# Shaping a minibinder against PurS

The target is bacterial PurS, a subunit of phosphoribosylformylglycinamidine synthase: MRVTVLVRPKEGILDPQGEAVQGSLRKLGFAVGGARVGRLVDLEVEASSEQDARDQAERMCQELLANPLIESFEVEVEVEVEVEGGGA

The starting design is a 72-residue minibinder: ENAFLRFLDRLYERMLAAVKDPDHRDFLKRAYAQYRDIYRETLASGDLKQAARLEDYILPAFAFIEREMINN

Predicted structure:
């Protein structure tokens, strides 16, 4: 079962990559108010259900993929049934 | 005194001496203060696993600052 995890710095946590991106974009002439840089992690999770996959991914975030003190995370479980119906 | 904190303090002092842009200097000072405080609180709570995970966040963040704000 495919899962996507999005990890971002929490609001209020300073983000050096975002600061640099903001600066570079402004040098190129774009009017940006700020930038926040996160990570996307695509996972294949062996799970019995969508909720089981989500529960496992959330534990992975708490244990490894995100630092809960300074980062937030979002977990999205891909529903393969729609792909199967459209894939042929 | 924690060895990571001593390393971070030395790294910060070296970087602050090299960073010239006032906005970058302000960002470096704020980032150092915030990361140091969070790390110290995590150590005080006894959560050594989370402290190690914070090191994995803080070190790349400072390496990125050094590359982008000192060399540019």
């Amino acid at each position: 079962m495919r899962v996507t995890v999005l990890v971002r710095p929490k609001e209020g946590i300073l983000d050096p990559q975002g600061e640099a991106v903001q600066g570079s974009l402004r040098k190129l002439g774009f009017a940006v108010g700020g930038a926040r840089v996160g990570r996307l992690v695509d996972l294949e999770v062996e799970a019995s259900s969508e909720q089981d996959a989500r529960d496992q991914a959330e534990r992975m975030c708490q244990e490894l993929l995100a630092n809960p003190l300074i980062e937030s995370f979002e977990v999205e479980v891909e529903v393969e049934v729609e792909v199967e119906g459209g894939g042929a | 005194e924690n060895a990571f904190l001593r390393f971070l303090d030395r790294l910060y002092e070296r970087m602050l001496a090299a960073v010239k842009d006032p906005d970058h200097r302000d960002f470096l000072k704020r980032a150092y203060a915030q990361y140091r405080d969070i790390y110290r609180e995590t150590l005080a709570s006894g959560d050594l696993k989370q402290a190690a995970r914070l090191e994995d966040y803080i070190l790349p963040a400072f390496a990125f600052i050094e590359r982008e704000m000192i060399n540019n």

The site centres on two target stretches. One runs from the Gly12–Asp15 loop into a helix bearing Pro16, Glu19 and Ala20. The other runs from a helix at Gln62 and Glu63, through the Leu64–Ile70 loop, to Glu71. Binder helices 2 and 3 face them.

Every structure and binding effect here comes from computation, not experiment. Each candidate is built on the best design so far, called the template. Changes are always to the binder, and the residues they touch are the target's.

## Along helix 3

Arg53, in helix 3, hydrogen-bonds to the backbone of Gln62 and Ala66 and rests against Leu64. Is the binder predicted to bind worse than the template after changing Arg53 to Tyr?

Result: Yes, worse. No reliable bound structure emerges. A rigid tyrosine probably cannot reproduce arginine's bonds to backbone carbonyls.

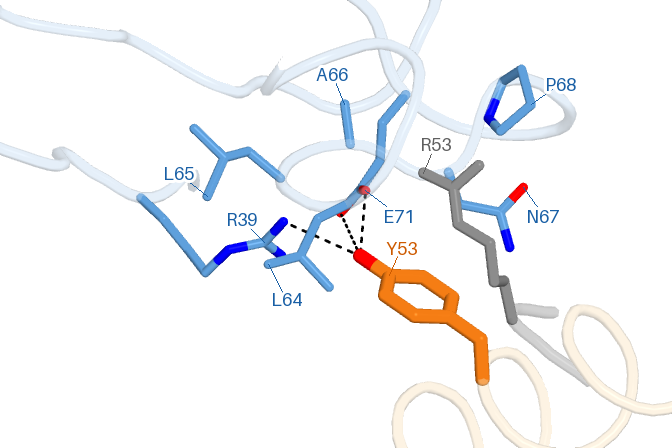
Arg53 to Tyr near target Ala66 and Asn67, with the old side chain gray, the new one orange and target residues blue. The close-ups each come from a single predicted structure, whose polar contacts are dashed; only those that persist from model to model count as bonds in the text.

Met69, near the end of helix 3, lies against Glu19. Is the Met69 to Phe candidate a stronger or weaker predicted binder than the template?

Result: Stronger, so it becomes the template. Phe69 only grazes Glu19, while binder Leu54 gains contact with Leu69. The local contacts do not explain the improvement.

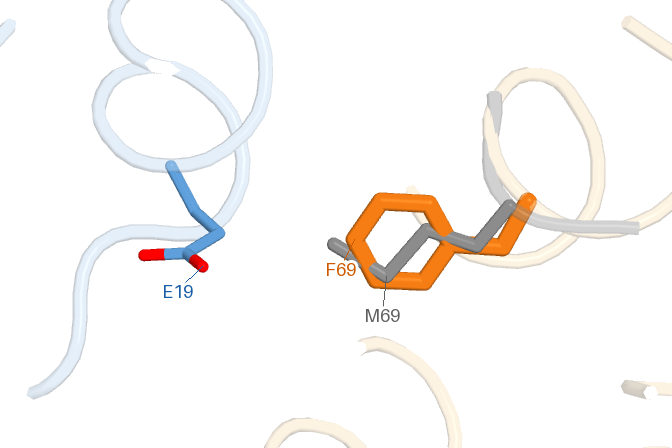
Met69 to Phe beside target Glu19.

## Across both helices

In helix 2, Arg30 touches Leu14, and Gln34 touches Ile13 and hydrogen-bonds to the Gly12 and Leu14 backbone. Do Arg30 to Gln, Gln34 to Asn and Arg53 to Tyr together tighten or loosen predicted binding?

Result: They loosen it greatly, leaving no dependable pose. Disturbing backbone bonds on both target stretches is a plausible cause.

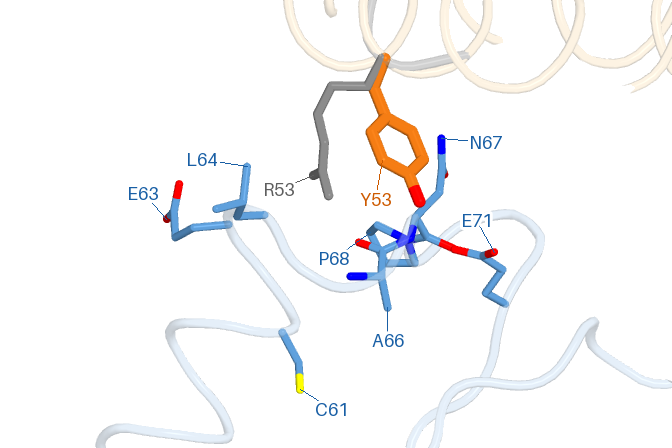
Arg53 to Tyr near target Ala66 and Asn67, with the candidate laid onto the earlier design's pose.

Glu41 in helix 2 has no steady partner, while Leu54 in helix 3 meets Leu69 and Ile70. Is predicted binding worse after Glu41 to Lys and Leu54 to Met?

Result: No, it is better, and both changes enter the template. Lys41 also lacks a partner, Met54 keeps Ile70, and binder Ile38 picks up Leu69. This greasy patch may pack better, but neither change can be credited alone.

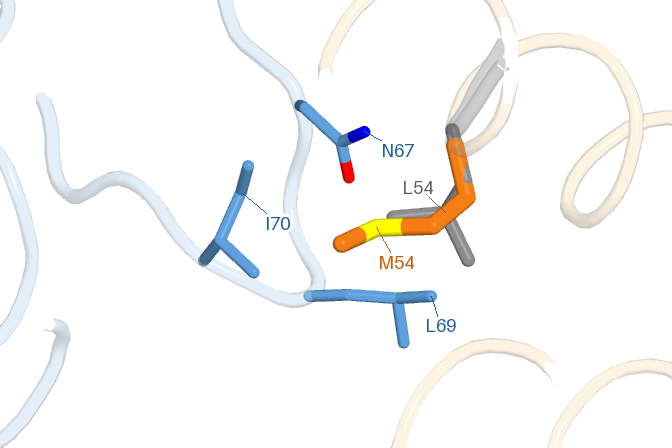
Leu54 to Met beside target Leu69 and Ile70.

## Facing the target's loops

Arg53 still bonds to Gln62 and Ala66. Does Arg53 to Leu give a stronger or weaker predicted binder?

Result: Weaker. Leu53 merely brushes Asn67. Its hydrocarbon side chain cannot donate hydrogen bonds, which likely explains the loss.

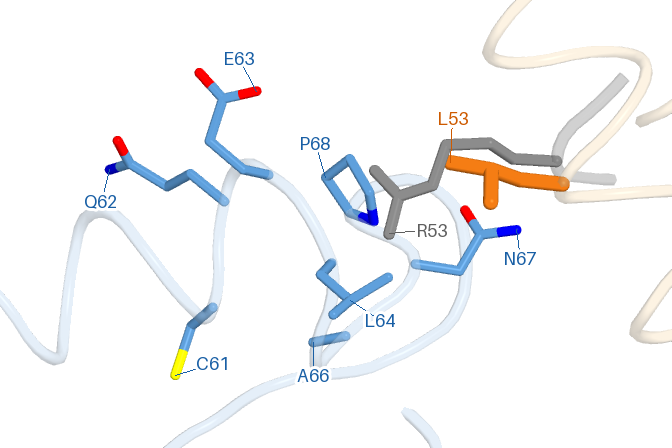
Arg53 to Leu near target Gln62, Ala66 and Asn67.

Gln34 and Arg53 each bond to target backbone. With Gln34 to Glu and Arg53 to Asn, is the binder expected to hold more tightly or more loosely?

Result: Far more loosely, and its placement is uncertain. Glutamate lacks glutamine's hydrogen-bond donor, and asparagine lacks arginine's reach, so both attachments may fail.

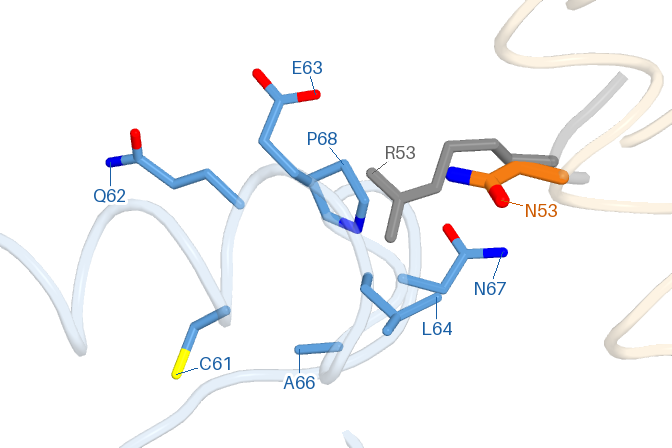
Arg53 to Asn near target Gln62 and Ala66.

Besides its bonds to Gly12 and Leu14, Gln34 presses against Ile13 and Leu14. Is predicted binding worse after Gln34 to Met?

Result: Yes, worse. Met34 keeps the packing but loses the hydrogen bonds, suggesting that the amide matters beyond the space it fills.

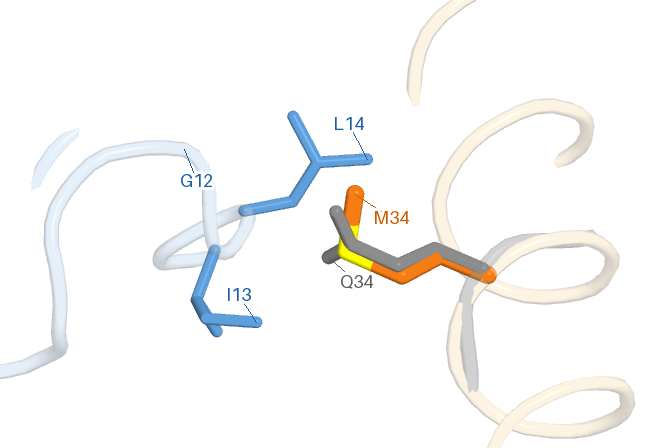
Gln34 to Met beside target Gly12, Ile13 and Leu14.

Tyr57, in helix 3, sits against Ile70. Is the Tyr57 to Leu candidate predicted to be stronger or weaker?

Result: Much weaker. Leu57 touches Ile70 and Glu71, but binder Ile38 loses Leu69. The broad ring may fill space that leucine cannot, though the contacts hardly explain so large a drop.

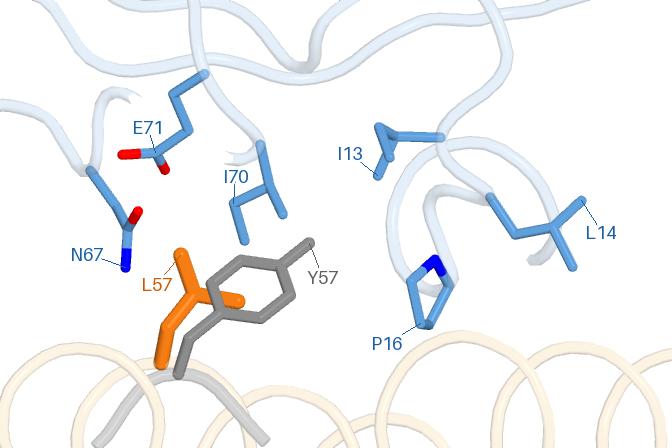
Tyr57 to Leu near target Ile70 and Glu71.

## The middle and edges of the site

Phe27 in helix 2 covers Leu14, Asp15, Pro16 and Glu19, while Arg53 holds Gln62 and Ala66. Do Phe27 to Leu and Arg53 to Gln tighten or loosen modelled binding?

Result: They loosen it sharply. Leu27 keeps only Leu14 and Glu19, and residue 53 trades its bonds for a backbone bond with Asn67. Binder Tyr35 gains packing on Leu14, while Ile38 loses Leu69. Either shorter side chain could be responsible.

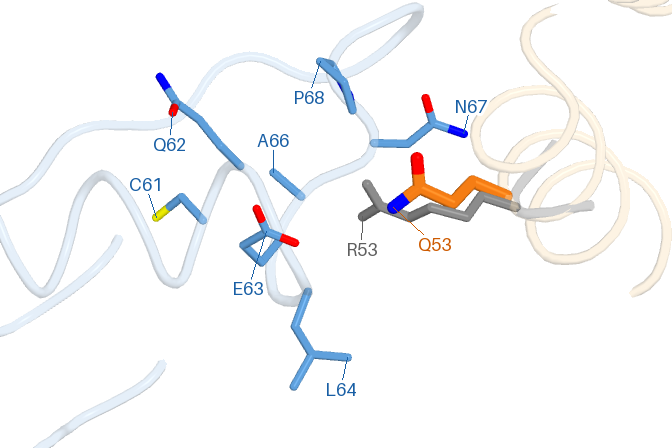
Arg53 to Gln near target Gln62, Ala66 and Asn67.

Ala31 in helix 2 hardly reaches Leu14. In helix 3, Met54 touches Ile70 and Glu68 touches Ala20. Is predicted binding worse after Ala31 to Leu, Met54 to Phe and Glu68 to Lys?

Result: No, about the same, and the template stays. Leu31 reaches Leu14 and Pro16, Phe54 spans Leu69 and Ile70, and Lys68 only skims Ala20. Gains and losses may cancel.

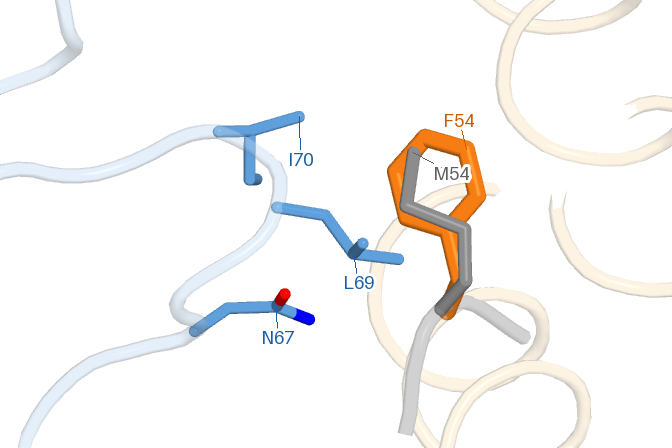
Met54 to Phe beside target Leu69 and Ile70.

Phe27 covers Leu14 through Pro16 plus Glu19, and Arg53 retains its backbone bonds. Do Phe27 to Leu and Arg53 to Phe make a stronger or weaker predicted binder?

Result: Far weaker. Leu27 loses Asp15, while Phe53 meets Glu63 and Pro68 and forms a backbone bond with Asn67. Binder Gln34 and Ile38 also shed packing. The new contacts seem a poor substitute for the old.

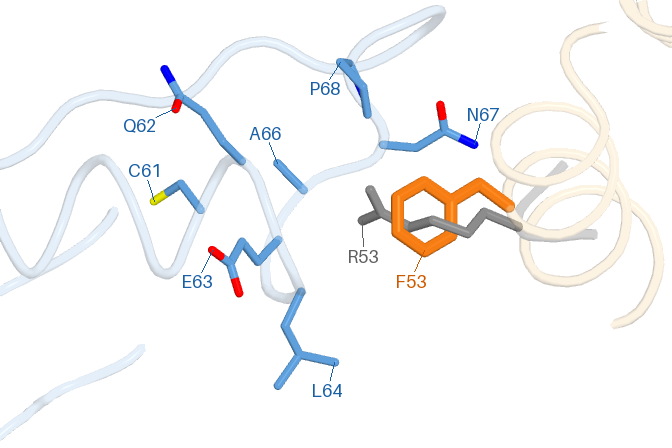
Arg53 to Phe near target Glu63, Asn67 and Pro68.

Thr42 in helix 2 touches Leu69, Met54 touches Ile70, and Phe69 touches Glu19. With Thr42 to Ala, Met54 to Leu and Phe69 to Met, is predicted binding tighter or looser?

Result: Much looser. Ala42 scarcely reaches Leu69, Leu54 meets Asn67 and Ile70, and Met69 keeps Glu19. Trimming residue 42 and undoing the earlier gain at 69 may both contribute.

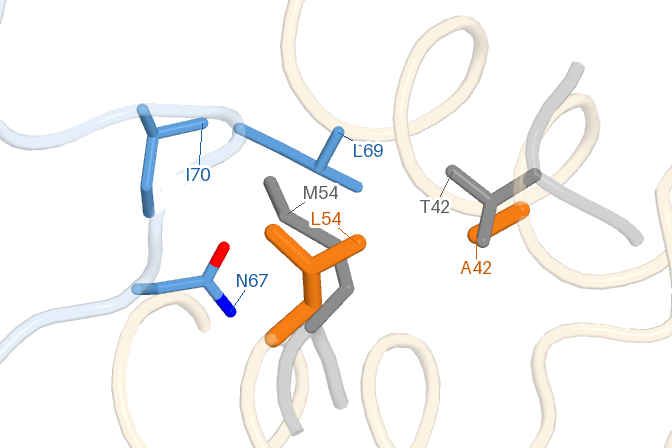
Met54 to Leu and Thr42 to Ala near target Asn67, Leu69 and Ile70.

## Around the target's Pro16 helix

Phe27 lies over the start of this helix, Glu68 meets Ala20, and Phe69 meets Glu19. Is predicted binding worse after Phe27 to Tyr, Glu68 to His and Phe69 to Leu?

Result: Yes, worse. Tyr27 bonds to the Asp15 backbone, and Leu69 of the binder touches Pro16, Glu19 and Ala20. However, His68 barely meets Ala20 and binder Gln34 stops packing against Leu14. Added contacts do not guarantee a gain.

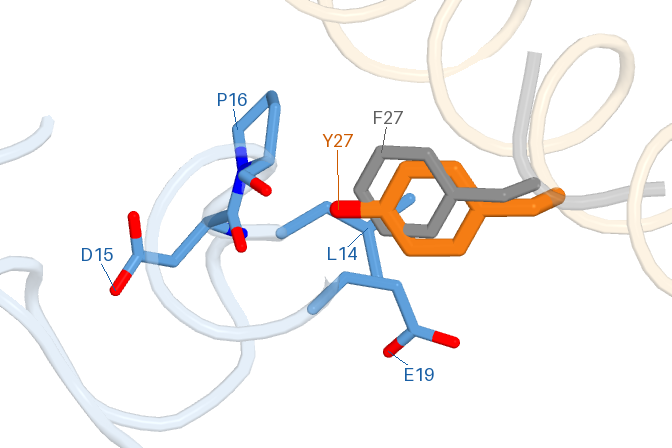
Phe27 to Tyr beside target Leu14, Asp15, Pro16 and Glu19.

Gln34 bonds to Gly12 and Leu14, while Phe64 in helix 3 covers Pro16, Gln17 and Ala20. Is the candidate with Gln34 to Ile and Phe64 to Leu predicted to be stronger or weaker?

Result: Far weaker, with no trustworthy pose. Isoleucine cannot make the amide's bonds, and leucine probably covers less surface. Their shares cannot be separated.

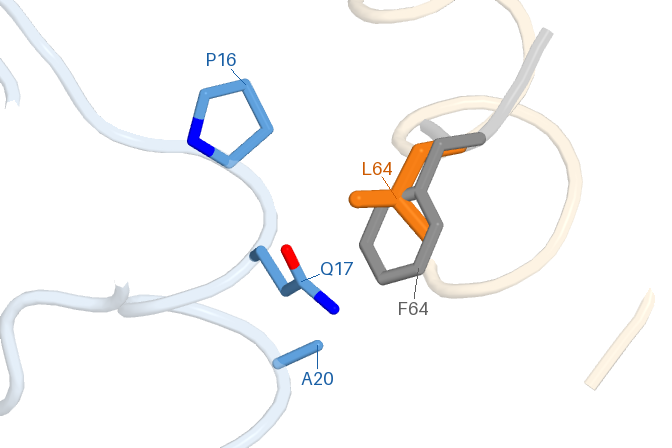
Phe64 to Leu near target Pro16, Gln17 and Ala20.

Glu68 rests on Ala20. Does Glu68 to Leu tighten or loosen expected binding?

Result: It loosens it greatly. Leu68 still touches Ala20, though binder Gln34 loses its packing against Leu14. This position may prefer a charged side chain, but the contacts offer little explanation.

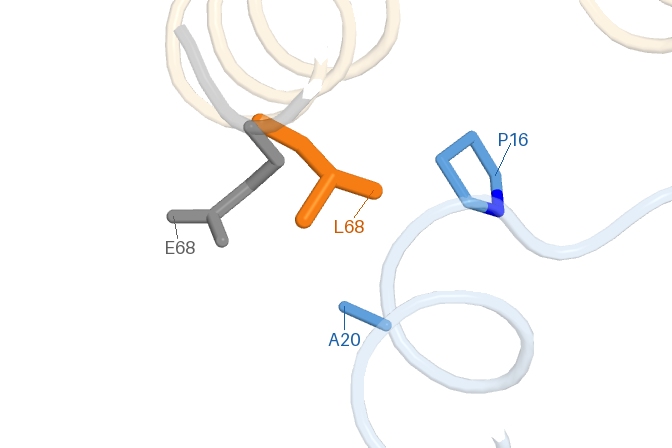
Glu68 to Leu near target Pro16 and Ala20.

## At and beyond the contact surface

Ala31 just grazes Leu14, and Pro60 in helix 3 has no steady partner. Is predicted binding worse after Ala31 to Leu and Pro60 to Asp?

Result: No, better, and both changes are kept. Leu31 contacts Leu14 and Pro16, binder Met54 gains Leu69, and Asp60 has no lasting contact. Leucine may fill a hydrophobic gap, and removing proline may steady the helix. Leu31 earlier brought no net gain in other company, so credit remains unclear.

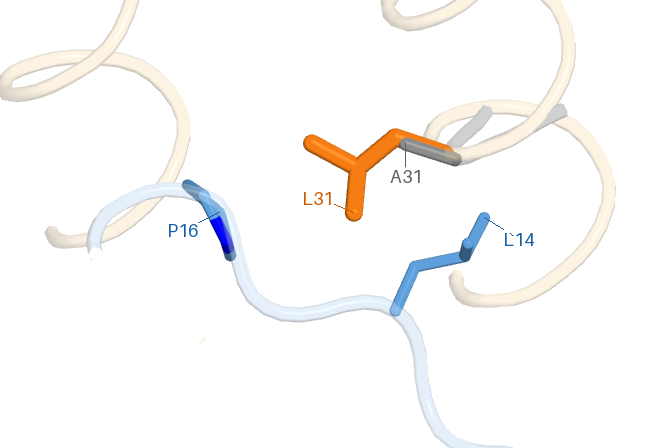
Ala31 to Leu beside target Leu14 and Pro16.

Phe27 and Leu31 now share Leu14 and Pro16, and Arg53 holds Gln62 and Ala66. Do Phe27 to Glu, Leu31 to Phe and Arg53 to Lys make a stronger or weaker predicted binder?

Result: Much weaker, and no clear pose forms. Charge at 27 and bulk at 31 may spoil the hydrophobic fit, while lysine lacks arginine's forked hydrogen-bonding tip.

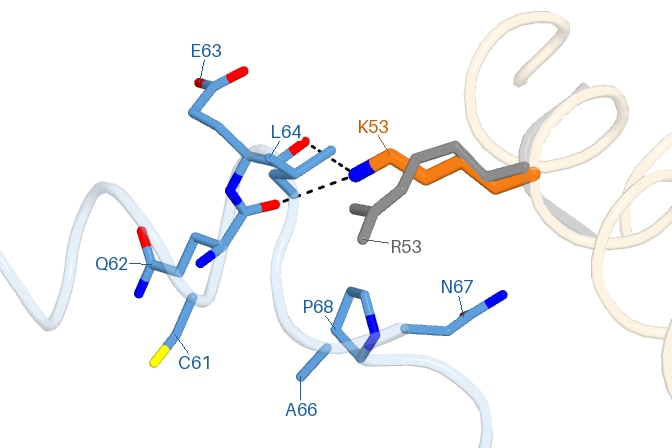
Arg53 to Lys near target Gln62 and Ala66.

Met15 in helix 1 has no steady contact. In helix 3, Met54 touches Leu69 and Ile70, and Ile65 touches Pro16. With Met15 to Gln, Met54 to Leu and Ile65 to Phe, is predicted binding tighter or looser?

Result: Tighter, giving a new template. Neither Gln15 nor Phe65 holds a steady contact, and Leu54 keeps Ile70. Binder Tyr35 gains Ile13 and Phe69 settles onto Glu19 and Ala20, while Ile38 loses Leu69. The benefit may come indirectly, through repacking.

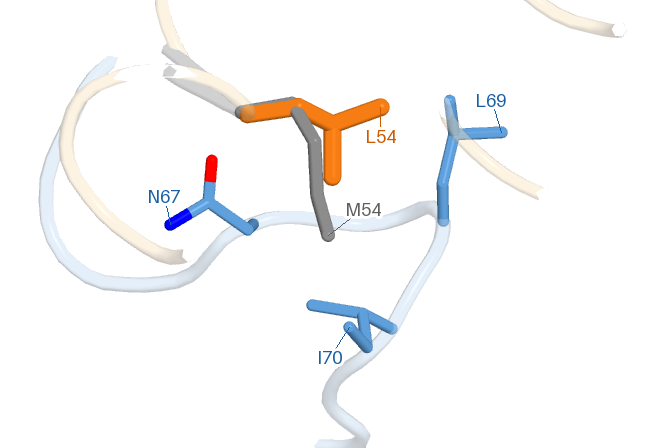
Met54 to Leu beside target Leu69 and Ile70.

## What the target asks for

That candidate is the best overall, predicted to bind far better than the start, with a confidently modelled interface. It carries Gln15, Leu31, Lys41, Asp60, Phe65 and Phe69: ENAFLRFLDRLYERQLAAVKDPDHRDFLKRLYAQYRDIYRKTLASGDLKQAARLEDYILDAFAFFEREFINN

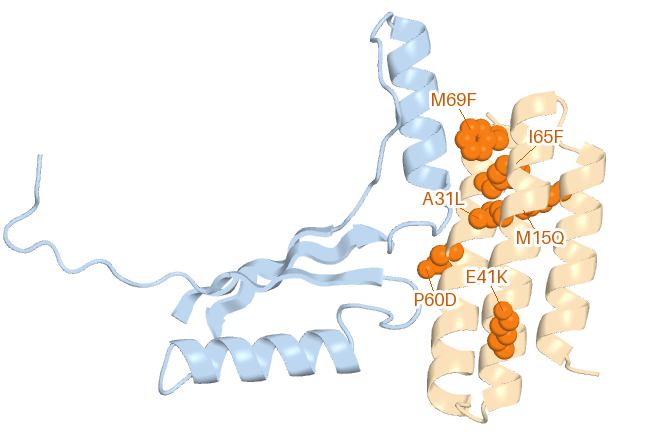
The final complex, with the target pale blue, the binder pale orange and side chains that differ from the start as orange spheres.

The predictions favor binder Arg53 and Gln34 bonding to the target's backbone, with Tyr57 against Ile70. Replacing any of these alone lowers predicted binding.

They also favor hydrophobic cover: Phe27 and Leu31 over Leu14 and Pro16, Phe64 over Pro16 and Ala20, Thr42 beside Leu69, and leucine or methionine at 54 against Ile70. This evidence is weaker because those changes came in groups. Phenylalanine beats methionine at binder position 69 in a direct comparison. Binder Tyr35's backbone bond to Leu14 and Lys49's salt bridge with Glu63 persist but are untested.

The predictions argue against giving up the hydrogen bonds at 34 and 53, shrinking the aromatic residues that face the target, or placing leucine at 68.